A binder for this site had to handle greasy and charged surfaces side by side. The target, a TetR/AcrR family transcriptional regulator from Bacillota, presented mostly helical segments on which aromatic and aliphatic side chains lay among lysines, arginines and acids. Covering nonpolar surface generally favors binding, but burying a nearby charge without a partner is costly.

The target sequence was: MKYDTNKKMTKFAERTLKEFAKILFWTLKTKPLEKITINELCEKANYPRATFYNYFDDINDLLNYCWQRIASDMVVDNYDSLTPEKRPYILFERCYDYLNGYRDNIAKIMTHNTNDGRFAESLRKYIRQQIYTILVTCPPSKKYQLSYDQMSEHYANTIHMILDWSFIRKNQMDKEEAMEALRYLIGGIQ

The starting antibody Fv was: VH: EVKLVESGGGLVQPGGSLKLSCAASGITLRRDIMSWVRQTPEKRLEWVAYIESDGSDTYYPDTVKGRFTISRDNAKNSLYLQMSSLRSEDTAMYYCARDPDSPLFFQGMDVWGAGTTVTVSS VL: DIQMTQSPSSLSASLGGKVTITCKASQDLIFGAAWYQHKPGKGPRLLIQYDFKLQPDIPSRFTGSGSGRDYSFSISNLEPEDIAIYYCLQNDGSPTFGGGTQLEIK

Structure prediction before any mutation:
Amino acid sequence: MKYDTNKKMTKFAERTLKEFAKILFWTLKTKPLEKITINELCEKANYPRATFYNYFDDINDLLNYCWQRIASDMVVDNYDSLTPEKRPYILFERCYDYLNGYRDNIAKIMTHNTNDGRFAESLRKYIRQQIYTILVTCPPSKKYQLSYDQMSEHYANTIHMILDWSFIRKNQMDKEEAMEALRYLIGGIQ
Amino acid sequence: EVKLVESGGGLVQPGGSLKLSCAASGITLRRDIMSWVRQTPEKRLEWVAYIESDGSDTYYPDTVKGRFTISRDNAKNSLYLQMSSLRSEDTAMYYCARDPDSPLFFQGMDVWGAGTTVTVSS
Amino acid sequence: DIQMTQSPSSLSASLGGKVTITCKASQDLIFGAAWYQHKPGKGPRLLIQYDFKLQPDIPSRFTGSGSGRDYSFSISNLEPEDIAIYYCLQNDGSPTFGGGTQLEIK
Repeated sequence: MKYDTNKKMTKFAERTLKEFAKILFWTLKTKPLEKITINELCEKANYPRATFYNYFDDINDLLNYCWQRIASDMVVDNYDSLTPEKRPYILFERCYDYLNGYRDNIAKIMTHNTNDGRFAESLRKYIRQQIYTILVTCPPSKKYQLSYDQMSEHYANTIHMILDWSFIRKNQMDKEEAMEALRYLIGGIQ
Repeated sequence: EVKLVESGGGLVQPGGSLKLSCAASGITLRRDIMSWVRQTPEKRLEWVAYIESDGSDTYYPDTVKGRFTISRDNAKNSLYLQMSSLRSEDTAMYYCARDPDSPLFFQGMDVWGAGTTVTVSS
Repeated sequence: DIQMTQSPSSLSASLGGKVTITCKASQDLIFGAAWYQHKPGKGPRLLIQYDFKLQPDIPSRFTGSGSGRDYSFSISNLEPEDIAIYYCLQNDGSPTFGGGTQLEIK
């Protein structure tokens, strides 16, 4: 069966997915996503290829599962009690604090998986889809001049750029600098 | 300031039962894999149970399978080990330990308690 | 289960010296070995995680290396605080520890 984020998984399925996710991210520290094969992942996980295909069409599906797992670690306490205007900033601050705990791993992965590669493309697409879903389910009271598709792409690219300057490039932004960059770049639209 | 505190150890006769507790502070256990590890009198470390972050799956080595049950109460930020049919070889210092459950990072059990002693003797 | 054969079981060295502890796995490891320090009255302390990265606040005189089945852990410039039992750990399968190495300082 193909992976479905809205389905409650069995105990066996959840363990299997977590094992593939762990091995994928371990392997990303030594090679680009483009060079990782399903055979390699299955061999390392000690599962037949059929087991992988029960859950995923390809490695991109597995990577989307990994994004969901990582995002679930970024839960904000009392999120529903926050005003819509504060939510993006509190979410980003949580994201920054979480990623800050994993700088060495991020650096190793990004050594082999550059911003123009499929790994970074997958992350940008995931962020865009999450923002689009938020805009559709919790529409702002004031209409945008651009479509939700265009706005979600803008926000996703902005977030990705700030994360790149915070964790990947030389002369990295600290948390205060990253938060100010976010305020400047998304607050200017309002 | 993550802190784990074990309790519930003591002296018990063979065939007896005992329940260990581990209270966490400074973290929310809800997202972590939790383990029990014991140190025998011979100074060997042995993993004896772990439980998935949501409590859905538990795992045991053959040496304790069927006799030990790990459980968690995420609302109380607590971990438990129910031990039954205890044997003299179960005598050890028992530790609870936290392992972050994230594909981004896999480093091992990084936070441990100071342990609680279980002695099984006739 | 994967077995970790740790040697030596004990060793003694002088202050300022260097020691090396080894672990051999019963099969090739994907993730390698982590290394723990254990002192009386405290819980085990993670020193070196699976990719040989030092944990925060662990001095660079602690090092780990290895691949396949063969893993090494070294302490250079020995200090009195290093008196402890040291363990390797694998978690490719169910977690298993090496038998431990008691370090003494002469």

All structures and binding changes described here were computed, and none was observed experimentally. Numbering runs sequentially along each chain rather than following an antibody scheme. Each design was built on the best one so far, the incumbent, and compared with it.

## Light-chain 31

The first mutation, F to M at position 31 in CDR-L1, was predicted to be severely damaging. The phenylalanine had rested against target K22 and W26. With methionine, the complex could not be modelled reliably, so no new contacts could be read. A flexible chain may have been a poor substitute for a flat ring beside the tryptophan.

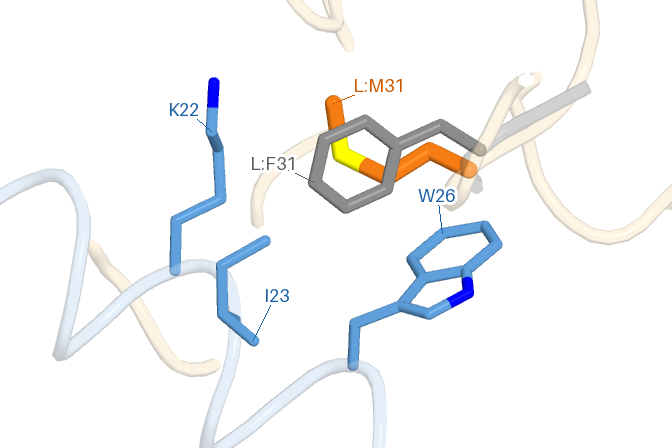
Light-chain F to M at position 31 near target K22, I23 and W26, with the old side chain gray, the new one orange and target residues blue. The close-ups each come from a single predicted structure, whose polar contacts are dashed; the discussion ignores those that don't recur across predictions.

## Light-chain 51

With D to N at position 51 in CDR-L2, predicted affinity decreased sharply. The aspartate had touched target W26 and formed salt bridges with K29 and K108, whereas the mutant had no dependable binding geometry. Asparagine is nearly the same size but neutral, which suggested that the negative charge mattered.

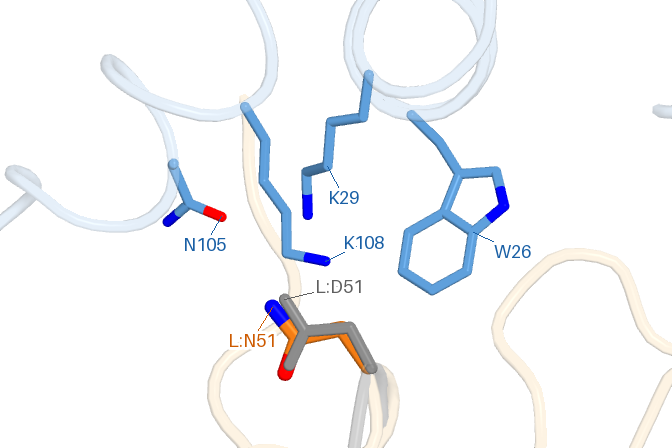
Light-chain D to N at position 51, with target W26, K29, N105 and K108.

## Heavy-chain 59

Changing Y to N at position 59 in CDR-H2 was predicted to be harmless. The tyrosine had lain against target R15 and hydrogen-bonded to it, while asparagine made no consistent contact. That interaction apparently contributed little, and the incumbent stayed.

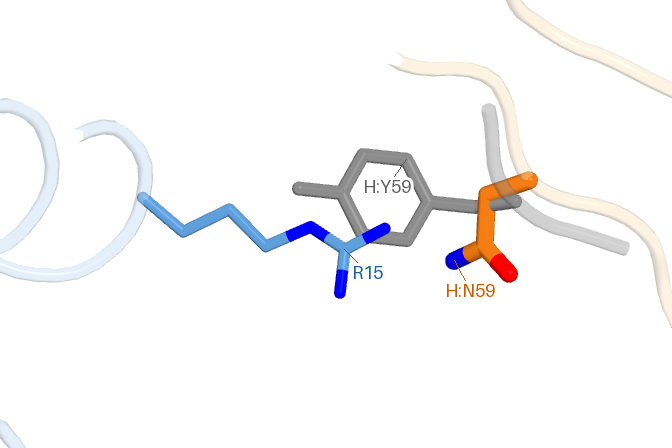
Heavy-chain Y to N at position 59, with target R15.

## Heavy-chain 59 and 105

Pairing Y to L at position 59 with F to L at position 105 in CDR-H3 left the modelled interaction about as strong as before. Leucine 59 still touched target R15, without the hydrogen bond, and leucine 105 took over the contact with target Y102. Neither position seemed to require a ring, but neither mutation was kept.

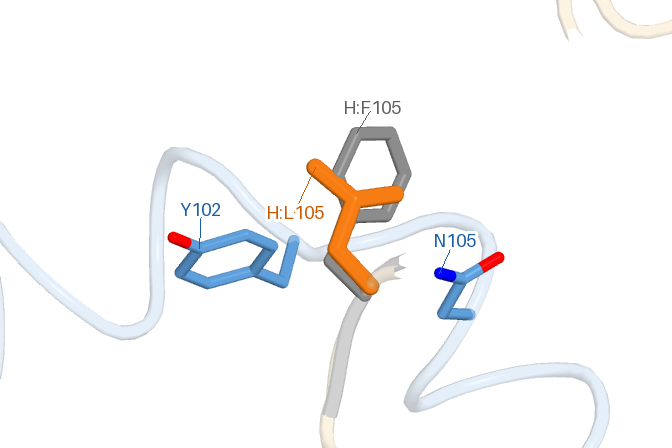
Heavy-chain F to L at position 105, with target Y102 and N105.

## Light-chain 31 and 50

The design combining F to V at position 31 with Y to H at position 50 in CDR-L2 came out far behind in the prediction. Both original rings had lain against target W26, and no trustworthy complex emerged after their replacement. Loss of nonpolar cover around the tryptophan was a plausible cause, though the two effects could not be separated.

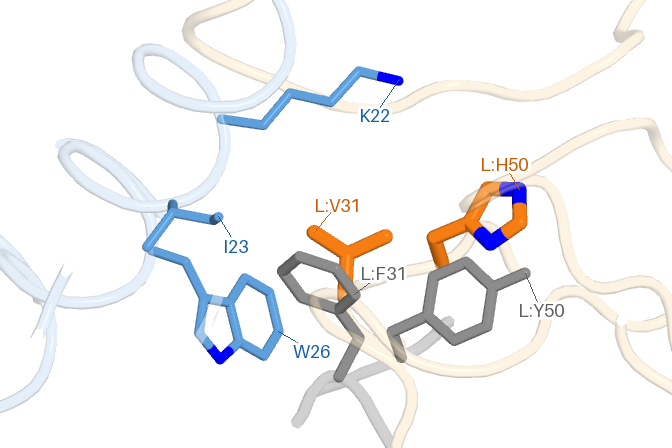
Light-chain F to V at position 31 and Y to H at position 50, with target K22, I23 and W26.

## Heavy-chain 31 and 105

Together, R to I at position 31 in CDR-H1 and F to T at position 105 were predicted to be tolerated, without displacing the incumbent. Isoleucine kept the contact with target D73 but lacked the arginine's hydrogen bond to the S72 backbone. Threonine still touched target Y102 and added a hydrogen bond to N105, so the polar losses and gains may have balanced.

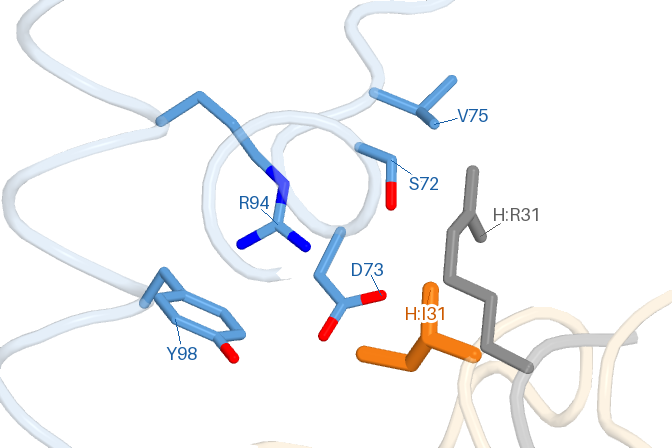
Heavy-chain R to I at position 31, with target S72, D73, V75, R94 and Y98.

## Light-chain 30

The modelled interaction got weaker with I to W at position 30 in CDR-L1. Tryptophan preserved the backbone hydrogen bond to target W26 and the contact with K44, and its ring also reached I23, W26 and T27. These additions did not explain the decline, but they showed that touching more of the target need not improve a prediction.

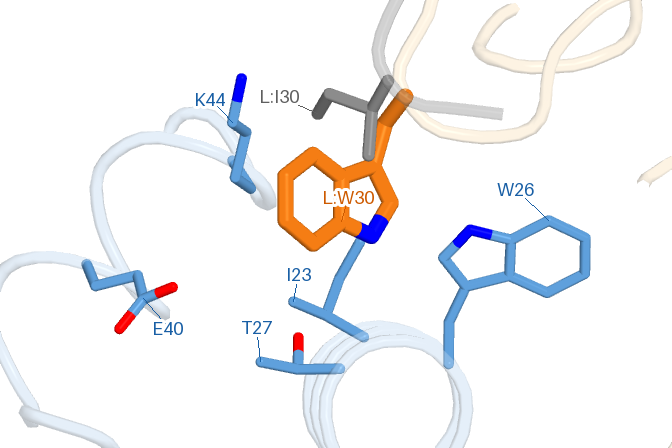
Light-chain I to W at position 30, with target I23, W26, T27, E40 and K44.

## Light-chain 53

Predicted affinity increased with K to S at position 53 in CDR-L2, and this design became the incumbent. Serine still touched target D104 but gave up the lysine's salt bridge to it. Removing a positive charge near target K108 may have outweighed that loss. CDR-H3 also shifted, bringing heavy-chain L104 against target A21 and C66, and heavy-chain F105 against target F25.

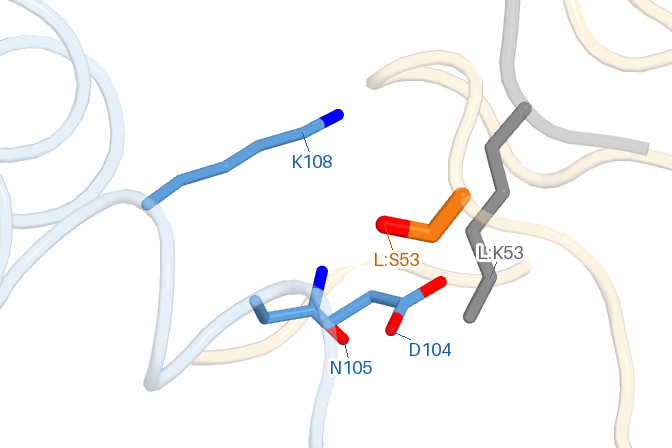
Light-chain K to S at position 53, with target D104, N105 and K108.

## Light-chain 53 again

Going from S to D at position 53 was predicted to be harmful. Aspartate gained a salt bridge with target K108 but put its charge beside target D104, which serine had touched without repulsion. Each charge tried here thus met both a partner and a like charge, perhaps explaining why neutral serine fared best. The serine stayed.

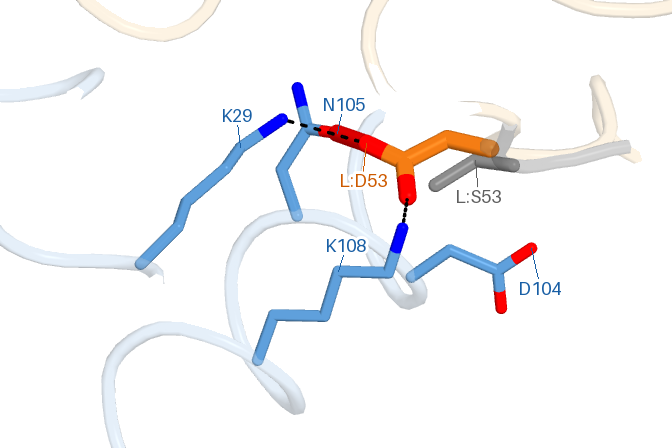
Light-chain S to D at position 53, with target K29, D104, N105 and K108.

## Heavy-chain 103 and 104

In CDR-H3, P to V at position 103 together with L to V at position 104 came out ahead in the prediction, and both were carried forward. The proline had touched target K22, whereas valine 103 lay against K18 and R69. Valine 104 kept the leucine's contacts with target A21, F25, C66 and I70. Heavy-chain D101 meanwhile lost its salt bridge to target K18. Compact branched side chains may have seated the loop better, but neither mutation could be credited alone.

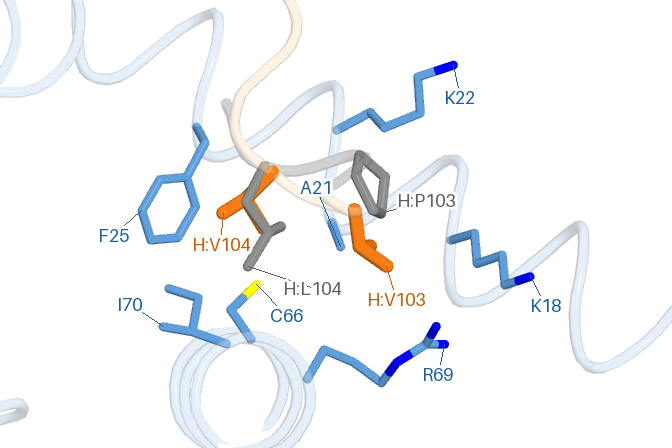
Heavy-chain P to V at position 103 and L to V at position 104, with target K18, A21, K22, F25, C66, R69 and I70.

## Heavy-chain 107 and light-chain 50

Heavy-chain Q to F at position 107 in CDR-H3, combined with light-chain Y to T at position 50, weakened the modelled interaction. The glutamine had contacted target Y102, but phenylalanine met K22 instead. Threonine only grazed target W26, where tyrosine had made fuller contact. Either change could have been responsible, and both were dropped.

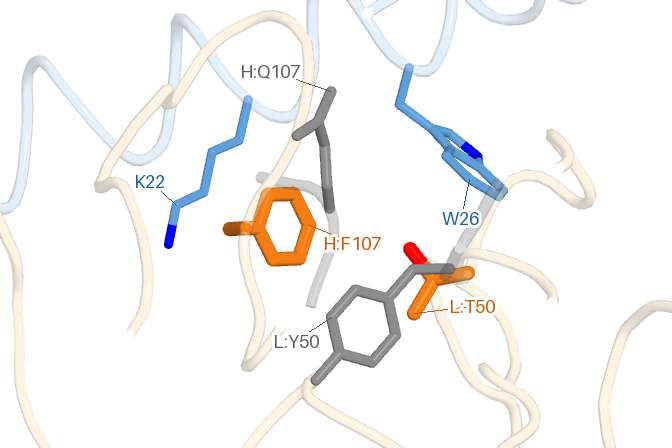
Heavy-chain Q to F at position 107 and light-chain Y to T at position 50, with target K22 and W26 and the old binder superimposed on the new pose.

## Heavy-chain 106

Replacing F with K at position 106 in CDR-H3 was predicted to be advantageous, giving a new incumbent. The phenylalanine's contacts with target K22 and W26 disappeared, and the lysine sat near the like charge of K22, so the local chemistry did not explain the gain. The benefit may have been indirect: the backbone of heavy-chain S102 now hydrogen-bonded to target K22, and heavy-chain Q107 to target N105.

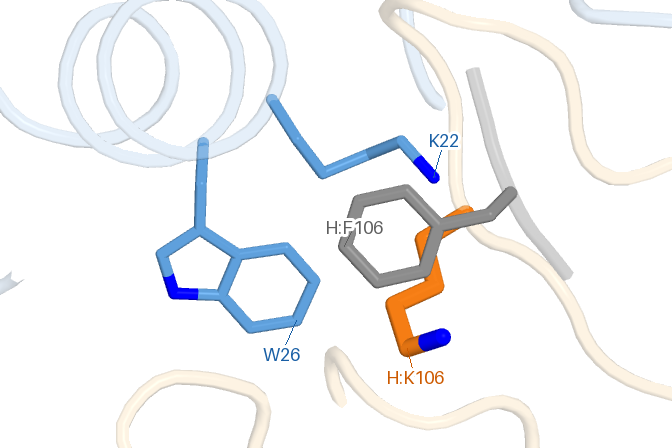
Heavy-chain F to K at position 106, with target K22 and W26.

## Heavy-chain 31

Predicted affinity was essentially unchanged by R to K at position 31, so the arginine stayed. In the incumbent it lay against target R94 despite their like charges, while lysine only brushed V75 and R94. Along with the earlier isoleucine design, this suggested a permissive position.

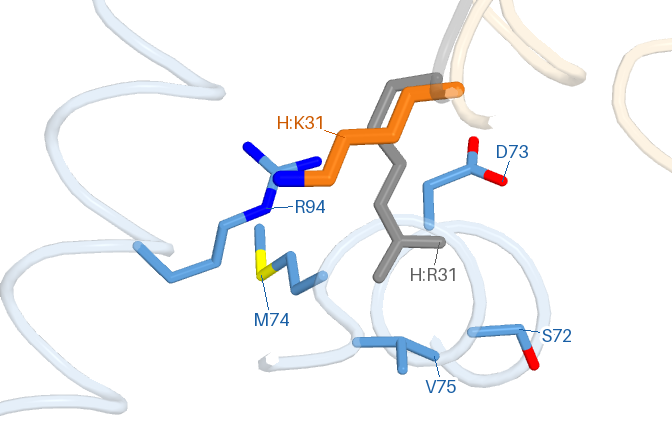
Heavy-chain R to K at position 31, with target S72, D73, M74, V75 and R94.

## Heavy-chain 107 and light-chain 31

Heavy-chain Q to E at position 107 with light-chain F to Y at position 31 came out level in the prediction and was not adopted. Glutamate kept the contact with target Y102 and the hydrogen bond to N105, but lost the bond to the G101 backbone. Tyrosine stayed against target K22 and W26, though no longer I23. Unlike methionine and valine, it preserved the aromatic ring, which probably accounted for its being tolerated.

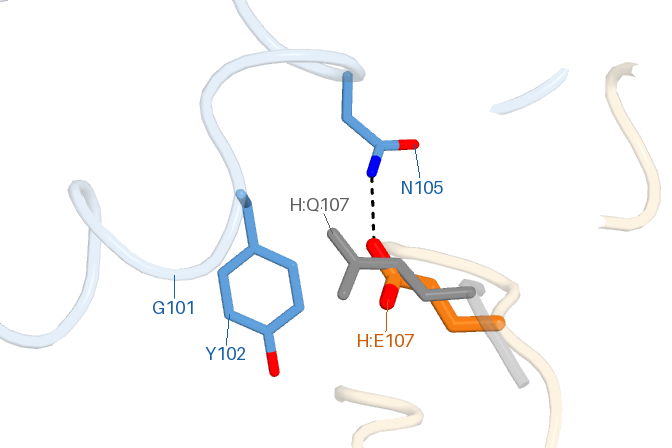
Heavy-chain Q to E at position 107, with target G101, Y102 and N105.

## Heavy-chain 106 and light-chain 32

With heavy-chain K to D at position 106 and light-chain G to W at position 32 in CDR-L1, the modelled interaction got much weaker. Aspartate replaced the like-charge encounter with a salt bridge to target K22, and tryptophan lay against W26, which glycine had scarcely reached. These favorable-looking contacts did not explain the result. The large ring may have crowded the loops, since heavy-chain P100 lost its backbone hydrogen bond to target Y102, but neither mutation was tested alone.

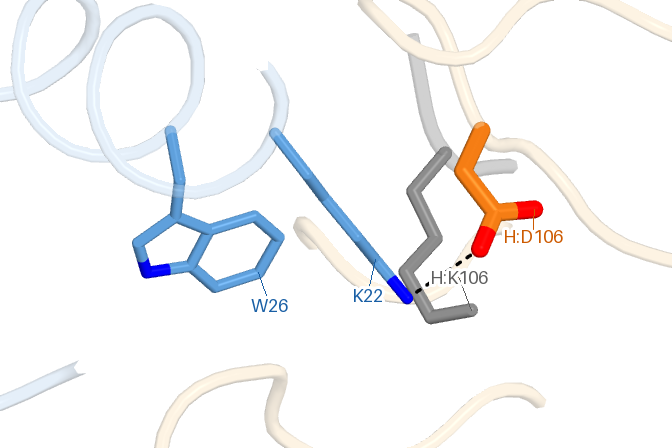
Heavy-chain K to D at position 106, with target K22 and W26.

## What the predictions favored

The best design carried light-chain S53 and heavy-chain V103, V104 and K106. It came out far ahead of the start in the prediction, with a confidently modelled interface.

Its sequence was: VH: EVKLVESGGGLVQPGGSLKLSCAASGITLRRDIMSWVRQTPEKRLEWVAYIESDGSDTYYPDTVKGRFTISRDNAKNSLYLQMSSLRSEDTAMYYCARDPDSVVFKQGMDVWGAGTTVTVSS VL: DIQMTQSPSSLSASLGGKVTITCKASQDLIFGAAWYQHKPGKGPRLLIQYDFSLQPDIPSRFTGSGSGRDYSFSISNLEPEDIAIYYCLQNDGSPTFGGGTQLEIK

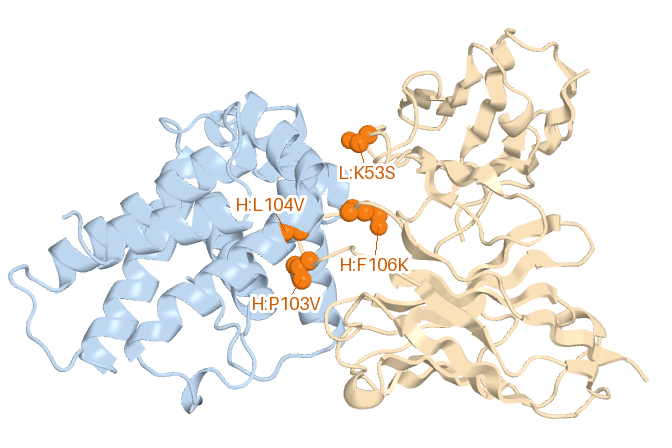
The whole final complex, with the target pale blue, the binder pale orange and side chains that differ from the start as orange spheres.

Around target W26, the predictions favored an aromatic ring at light-chain 31 and probably the tyrosine at light-chain 50, although that residue was never changed alone. They also favored an acid at light-chain 51, between target K29 and K108, and a small neutral side chain at light-chain 53, beside target D104 and K108.

In heavy-chain CDR-H3, they favored the valine pair at 103 and 104, with the latter against target F25, C66 and I70. Lysine was preferred to phenylalanine at 106, and a polar residue able to hydrogen-bond to target N105 appeared to suit 107. Heavy-chain 31, 59 and 105 accepted varied side chains.

The changes to avoid, by these predictions, were removing the ring at light-chain 31, neutralizing light-chain 51, charging light-chain 53, and placing tryptophan at light-chain 30 or possibly 32. An added salt bridge or a larger contact surface was not by itself a reliable sign of stronger predicted binding.